User: The surface this nanobody covers is a mostly helical, largely nonpolar patch on an ANTAR domain-containing protein from Mycobacterium avium complex.

Target: MEAANSPLLDHGELVGVVHCVKEVSESSQLLAEVAREVERGDSWDPAELLHTLEAVSAVEASLYAQRQESLALENKQLMRAIETRDVIGQAKGVLMERFNIDAGGAFGLLTRLSQQTNTRVEQIARTLVETKRPPRSA

Starting nanobody: EVKLVESGGGLVQPGGSLRLSCAASGSTSSLILMGWYRQTPGKQRDLVADILIIGYTKYGDSVKGRFTISRDNTKNTVYLQMNSLKPEDTAVYYCYGTDLTLFDYWGQGTQVTVSS

Co-folded model of the target and the binder:
Amino acid sequence: MEAANSPLLDHGELVGVVHCVKEVSESSQLLAEVAREVERGDSWDPAELLHTLEAVSAVEASLYAQRQESLALENKQLMRAIETRDVIGQAKGVLMERFNIDAGGAFGLLTRLSQQTNTRVEQIARTLVETKRPPRSA
Amino acid sequence: EVKLVESGGGLVQPGGSLRLSCAASGSTSSLILMGWYRQTPGKQRDLVADILIIGYTKYGDSVKGRFTISRDNTKNTVYLQMNSLKPEDTAVYYCYGTDLTLFDYWGQGTQVTVSS
């Protein structure tokens, strides 16, 4: 966040410094500090400053969008893992009931079928569960 | 289409032995379960024996110790060795199998007759 020397006066890195200070302090305090620097009569072009602030806003929006996308992906992966575990459990139940075997035997059967067909255990399980449920009427 | 073809039935004296075979044709993969049921006229089919692809076996109470089921997974073939046959074992023996999608298949049956 704060640069060790001059966080608000790194001209070539103004966008990065302004963005960093916004994350560690309230925006009103940040704006007031920038206003004091401008009032001191530094040779800052107002149009360039405006473009810099617009760039900061765009970077912030991009980071927020990336964070949202990352969270959505993680949530999708977690939901997929839960569904996978559930469908395997259902398939084990189908096999246990159909063949009167215990859970170990049912999982062994799933593993054997997976090896024999070169297909993931999840997919074997999904097929078994779907086969047990008849198609809906049209 | 999977077809189950039985062989090895026939007439035998009490105390004798027979070996039934059943081959599954038209399938590119091994059946999960293969086995045998039998039926006498006017009665329901009764389980004789079955065997899962993972080697688990199950026998009807009346045949335990006398009959042995085995399978050759590479040939999709199940065998039933029937020893110490009794007149009560007289029935039509049906081959039975279940595929990877839990579809059940039945053979046409083979007659086994145990008589003096």

What holds them together?

Reply: Numbering each chain sequentially, binder Ile32, Leu33, Leu52 and Leu102 gather around target Phe99, while binder Asp104 forms a salt bridge with target Arg98. Every structure and binding outcome here comes from computation, not measurement. Each design makes swaps in the reference, the best nanobody so far.

User: What does p.Ser30Ile/p.Ile54Val do?

Reply: Predicted affinity decreases. In CDR1, Ile30 replaces a hydrogen bond to target Gln116 with packing. In CDR2, the shorter Val54 loses target Gly105, and binder Leu100 also leaves target Leu113. Either swap could be responsible.

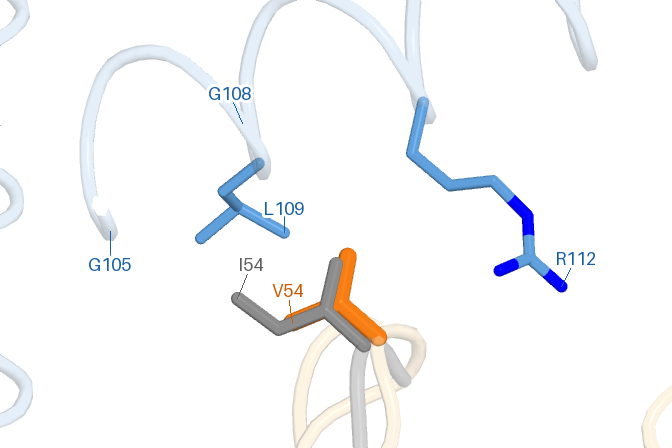
The p.Ile54Val swap, old side chain gray and new orange, with target Gly105, Leu109 and Arg112 in blue. Dashes in these pictures mark polar contacts in a single prediction; some don't hold up in repeat predictions, and the text doesn't count them.

User: And p.Tyr56Asn/p.Leu100Arg?

Reply: This design comes out behind in the prediction. The Tyr56 ring in CDR2 rests on target Ile101 and Gly105, whereas asparagine only grazes Ile101. In CDR3, Arg100 keeps target Leu113 and adds Thr117, but its charge may suit those surroundings poorly.

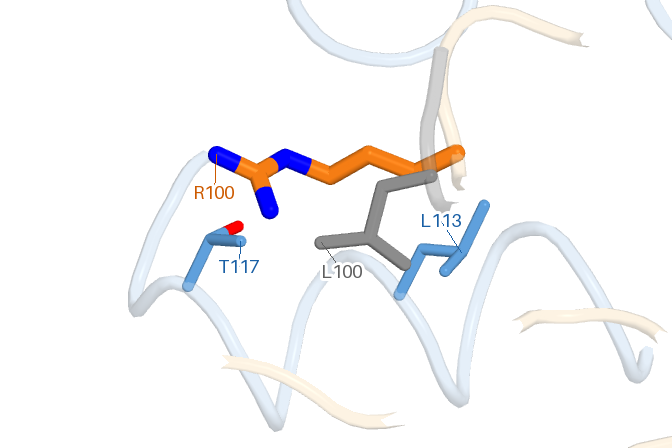
The p.Leu100Arg swap beside target Leu113 and Thr117.

User: What about p.Ser30Val?

Reply: Predicted affinity increases, making this the reference. Position 30 trades its hydrogen bond to target Gln116 for packing against Thr117. A small nonpolar contact may be worth more here than a bond for which water competes.

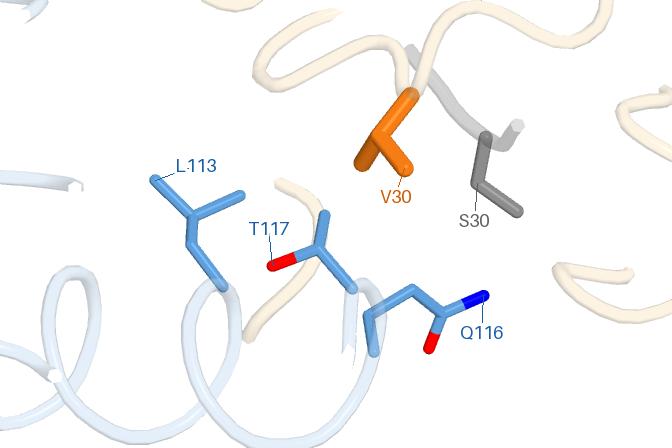
The p.Ser30Val swap with target Leu113, Gln116 and Thr117.

User: How does p.Ile32Pro/p.Leu102Arg fare?

Reply: It is predicted to destabilize the complex greatly. Pro32 in CDR1 keeps target Leu113 but loses Phe99 and Leu109. In CDR3, Leu102 touches target Phe99 and Leu128 and hydrogen-bonds through its backbone to Arg98; arginine finds no lasting partner. The binder shifts and, despite new contacts elsewhere, loses its salt bridge. Stripping away nonpolar packing probably hurts.

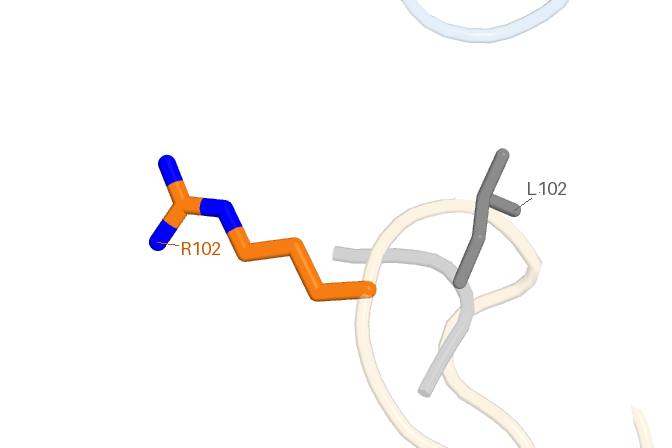
The p.Leu102Arg swap, with the old binder overlaid on the new pose.

User: What happens with p.Leu33Ala?

Reply: Predicted affinity is essentially unchanged, so the reference stays. Alanine in this CDR1 position still touches target Phe99, and binder Thr101 gains packing against target Thr131. Leucine's full length seems dispensable.

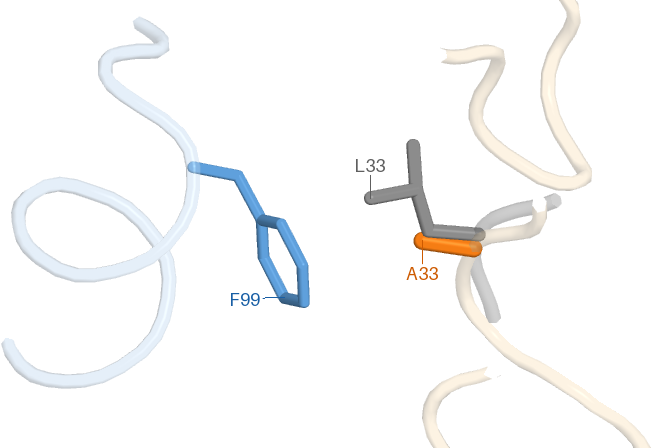
The p.Leu33Ala swap next to target Phe99.

User: And p.Leu33Val/p.Ile54Val?

Reply: Predicted affinity decreases sharply. In the reference, Leu33 meets target Phe99, and Ile54 meets target Gly105, Leu109 and Arg112. The new design cannot be placed reliably, so contacts cannot explain the drop.

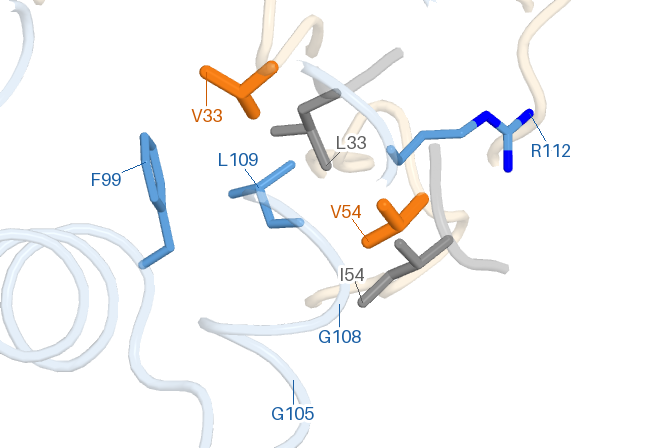
The p.Leu33Val/p.Ile54Val swaps with target Phe99, Gly105, Leu109 and Arg112.

User: What does p.Ile53Leu do?

Reply: It comes out about level in the prediction and is not kept. This CDR2 residue holds target Arg112 and adds Leu113, while binder Ile54 loses its Arg112 contact. Gains and losses may cancel.

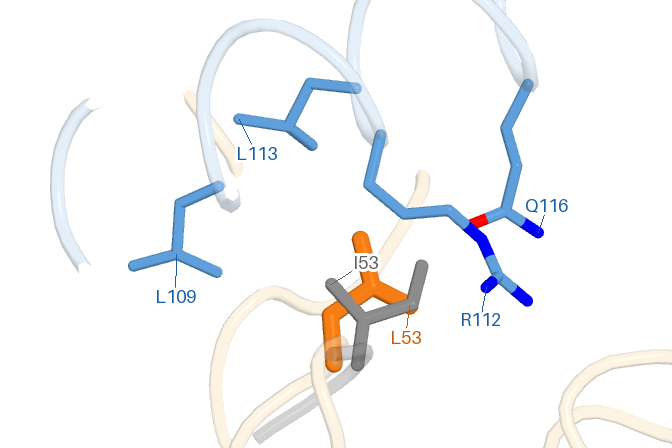
The p.Ile53Leu swap near target Arg112 and Leu113.

User: How about p.Val30Ile/p.Leu102Ile?

Reply: This design falls far behind in the prediction. Ile30 extends from target Thr117 to Leu113 and Gln116. Ile102 retains target Phe99 and Leu128, but packing replaces the backbone hydrogen bond to Arg98. Branching nearer the backbone may fit poorly, though neither swap is isolated.

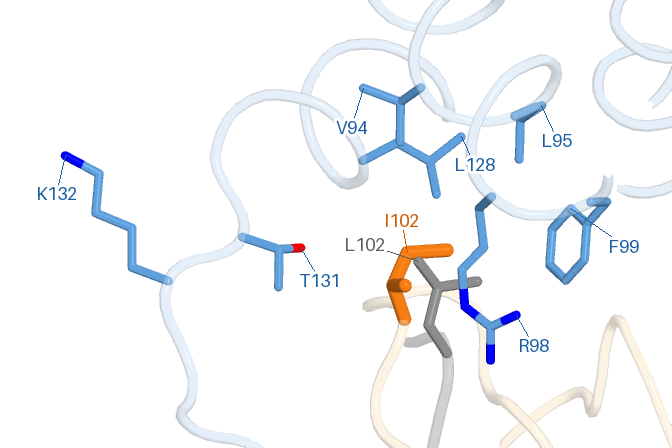
The p.Leu102Ile swap among target Arg98, Phe99 and Leu128.

User: And p.Leu33Phe?

Reply: It is predicted to destabilize the complex severely. No trustworthy binding arrangement emerges. Leucine already touches target Phe99, so a bulky ring may simply lack room.

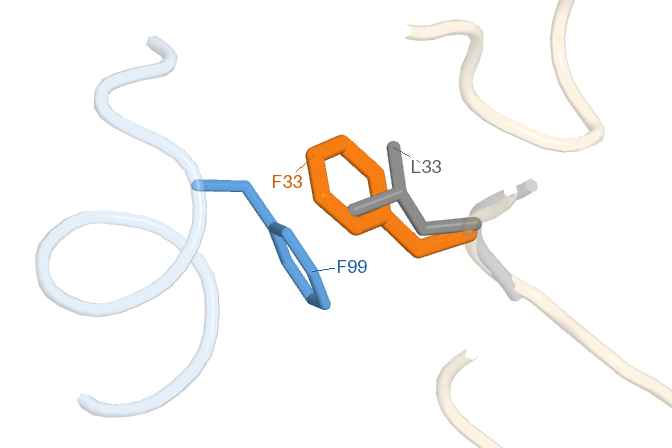
The p.Leu33Phe swap beside target Phe99.

User: What follows from p.Leu102Gln?

Reply: Predicted affinity decreases. Glutamine hydrogen-bonds to target Arg98 but gives up leucine's packing against Phe99 and Leu128. The polar amide apparently cannot make up for those hydrophobic contacts.

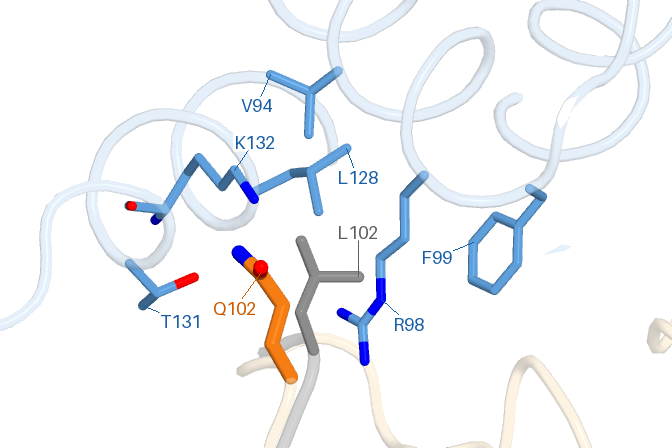
The p.Leu102Gln swap with target Arg98, Phe99 and Leu128.

User: What about p.Leu102Asp/p.Asp104Tyr?

Reply: A large decrease in affinity is predicted. Binder Asp102 takes over the salt bridge to target Arg98, while Tyr104 makes no consistent contact. Position 102 again loses target Phe99 and Leu128, suggesting that charge pairing alone is insufficient.

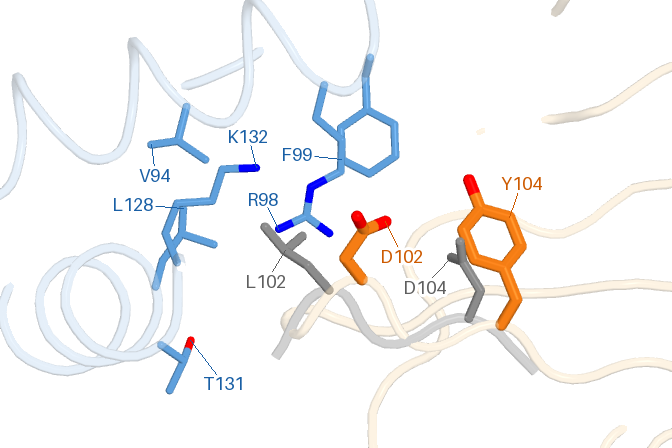
The p.Leu102Asp/p.Asp104Tyr swaps with target Arg98, Phe99 and Leu128.

User: How does p.Tyr56Phe/p.Leu100Val fare?

Reply: The prediction puts it behind. Without the hydroxyl, Phe56 keeps target Ile101 but loses Gly105. The reference's Leu100 spans target Leu113 and Ile124, whereas valine reaches only Leu113. Either loss of reach could matter.

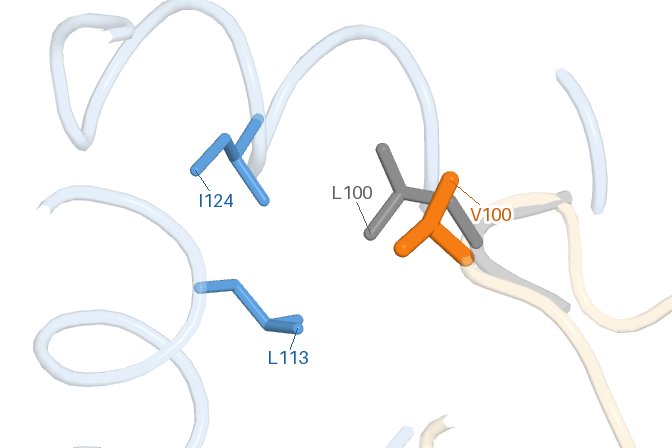
The p.Leu100Val swap near target Leu113 and Ile124.

User: And p.Ile54Phe?

Reply: Predicted affinity decreases steeply. The ring keeps target Leu109 and Arg112 but trades Gly105 for Leu113, and binder Ile53 stops packing against target Arg112. Isoleucine probably lies along this helix more snugly than a rigid ring can.

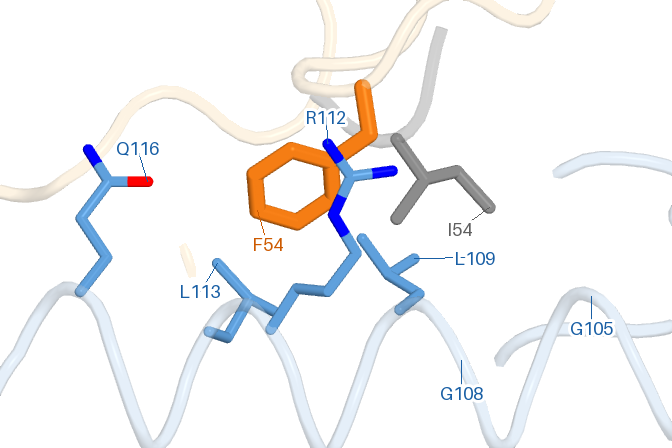
The p.Ile54Phe swap with target Gly105, Leu109, Arg112 and Leu113.

User: What does p.Leu100Ile do?

Reply: Predicted stability hardly changes, and the reference stands. Isoleucine bridges target Leu113 and Ile124 just as leucine does, so reach seems to matter more than branching here.

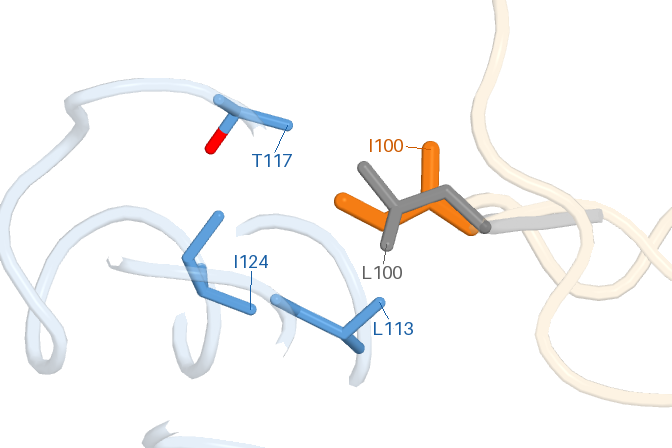
The p.Leu100Ile swap beside target Leu113, Thr117 and Ile124.

User: And p.Thr98Ile/p.Leu100Ile?

Reply: The design roughly ties in the prediction, so neither swap is adopted. Binder Thr98 in CDR3 only brushes target Arg98 and Phe99, while isoleucine settles against Phe99. Possibly offsetting that, Ile100 loses target Leu113, and binder Leu102 loses its backbone hydrogen bond to target Arg98.

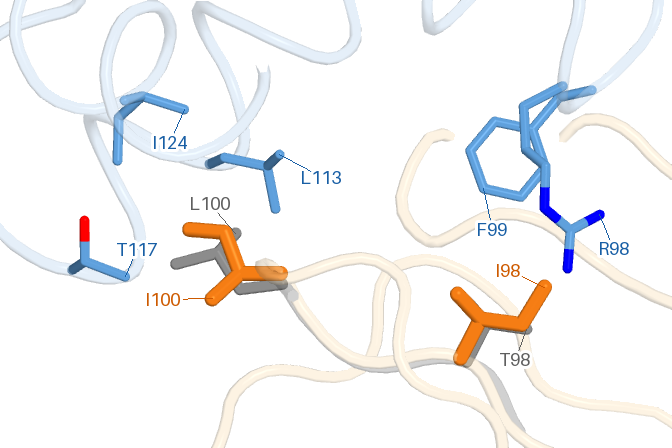
The p.Thr98Ile/p.Leu100Ile swaps with target Arg98, Phe99, Leu113 and Ile124.

User: What happens with p.Leu52Asn/p.Ile54Thr?

Reply: These swaps are predicted to destabilize the complex strongly. In the reference's CDR2, Leu52 covers target Phe99 and Ile101, and Ile54 covers target Gly105, Leu109 and Arg112. Polar replacements plausibly weaken that cover, but the binder's placement is too uncertain to tell.

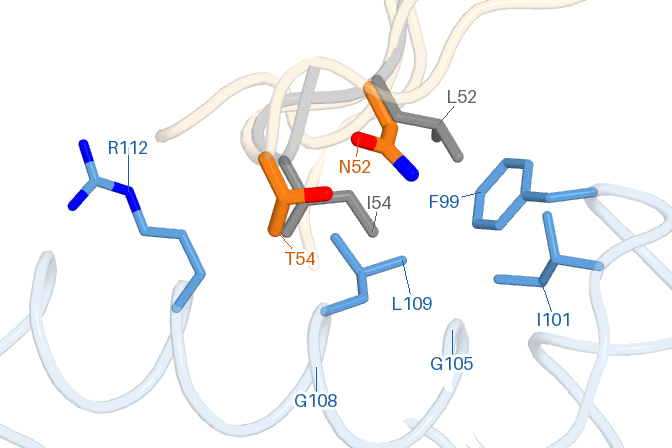
The p.Leu52Asn/p.Ile54Thr swaps with target Phe99, Ile101, Leu109 and Arg112.

User: How about p.Ile54Ser/p.Leu102Gln?

Reply: It comes out behind in the prediction. Ser54 retains only target Leu109. Gln102 hydrogen-bonds to target Arg98 and the backbones of Leu128 and Thr131, yet loses Phe99. The added polar bonds apparently do not repay the lost packing.

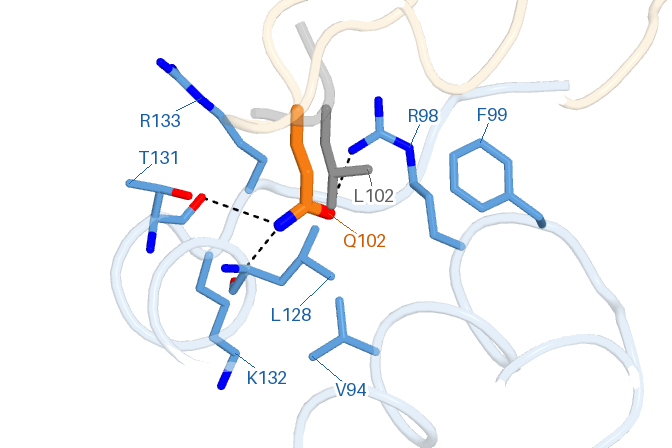
The p.Leu102Gln swap among target Arg98, Phe99, Leu128 and Thr131.

User: What does p.Thr98Ile/p.Thr101Pro do?

Reply: It is predicted to stabilize the complex and becomes the reference. Ile98 turns a glancing touch on target Phe99 into packing. Where Thr101 makes a backbone hydrogen bond to target Thr131, proline rests against that residue and bonds through its backbone to target Arg133, which binder Phe103 now also touches. Proline may stiffen CDR3 in a useful shape, though it is never tested alone.

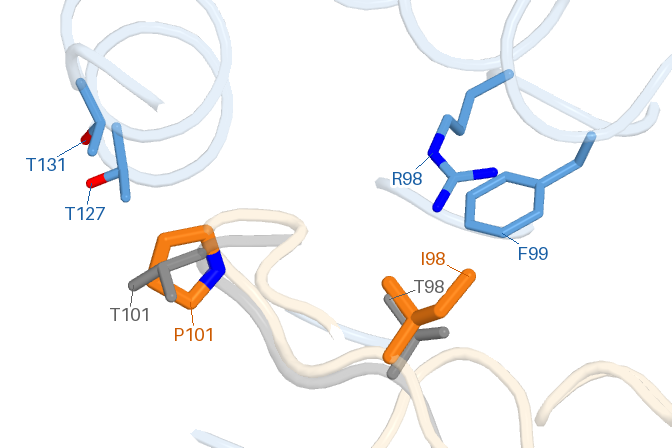
The p.Thr98Ile/p.Thr101Pro swaps with target Arg98, Phe99 and Thr131.

User: Which design is best overall?

Reply: The one carrying p.Ser30Val/p.Thr98Ile/p.Thr101Pro comes out far ahead of the start in the prediction, with moderate confidence in its modelled interface.

Final nanobody: EVKLVESGGGLVQPGGSLRLSCAASGSTSVLILMGWYRQTPGKQRDLVADILIIGYTKYGDSVKGRFTISRDNTKNTVYLQMNSLKPEDTAVYYCYGIDLPLFDYWGQGTQVTVSS

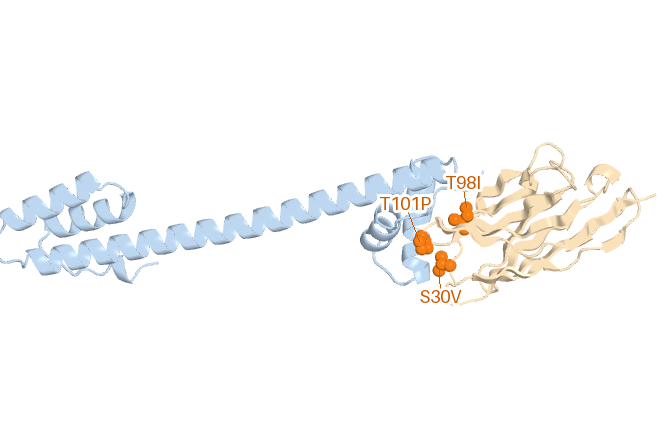
The whole final complex, target pale blue and binder pale orange, with the side chains from p.Ser30Val/p.Thr98Ile/p.Thr101Pro as orange spheres.

User: What does this target want from a binder?

Reply: The predictions favor closely fitted aliphatic side chains. Binder Ile32, Leu33, Leu52, Ile98 and Leu102 surround target Phe99, with Leu102 also reaching target Leu128. Binder Val30, Ile53 and Ile54 line the target helix that carries Leu109, Arg112 and Thr117, while binder Tyr56 covers target Ile101 and Gly105. In CDR3, Pro101 and Phe103 engage the target loop around Thr131 and Arg133, and acidic Asp104 pairs with target Arg98.

There is some predicted latitude in the binder: alanine serves at 33, and either leucine or isoleucine at 53 and 100. The predictions disfavor phenylalanine at 33 or 54 and glutamine at 102. On the less direct evidence of paired swaps, they also argue against charge at 100 or 102 and smaller or polar residues at 52 and 54. Above all, they favor preserving nonpolar packing over exchanging it for extra hydrogen bonds.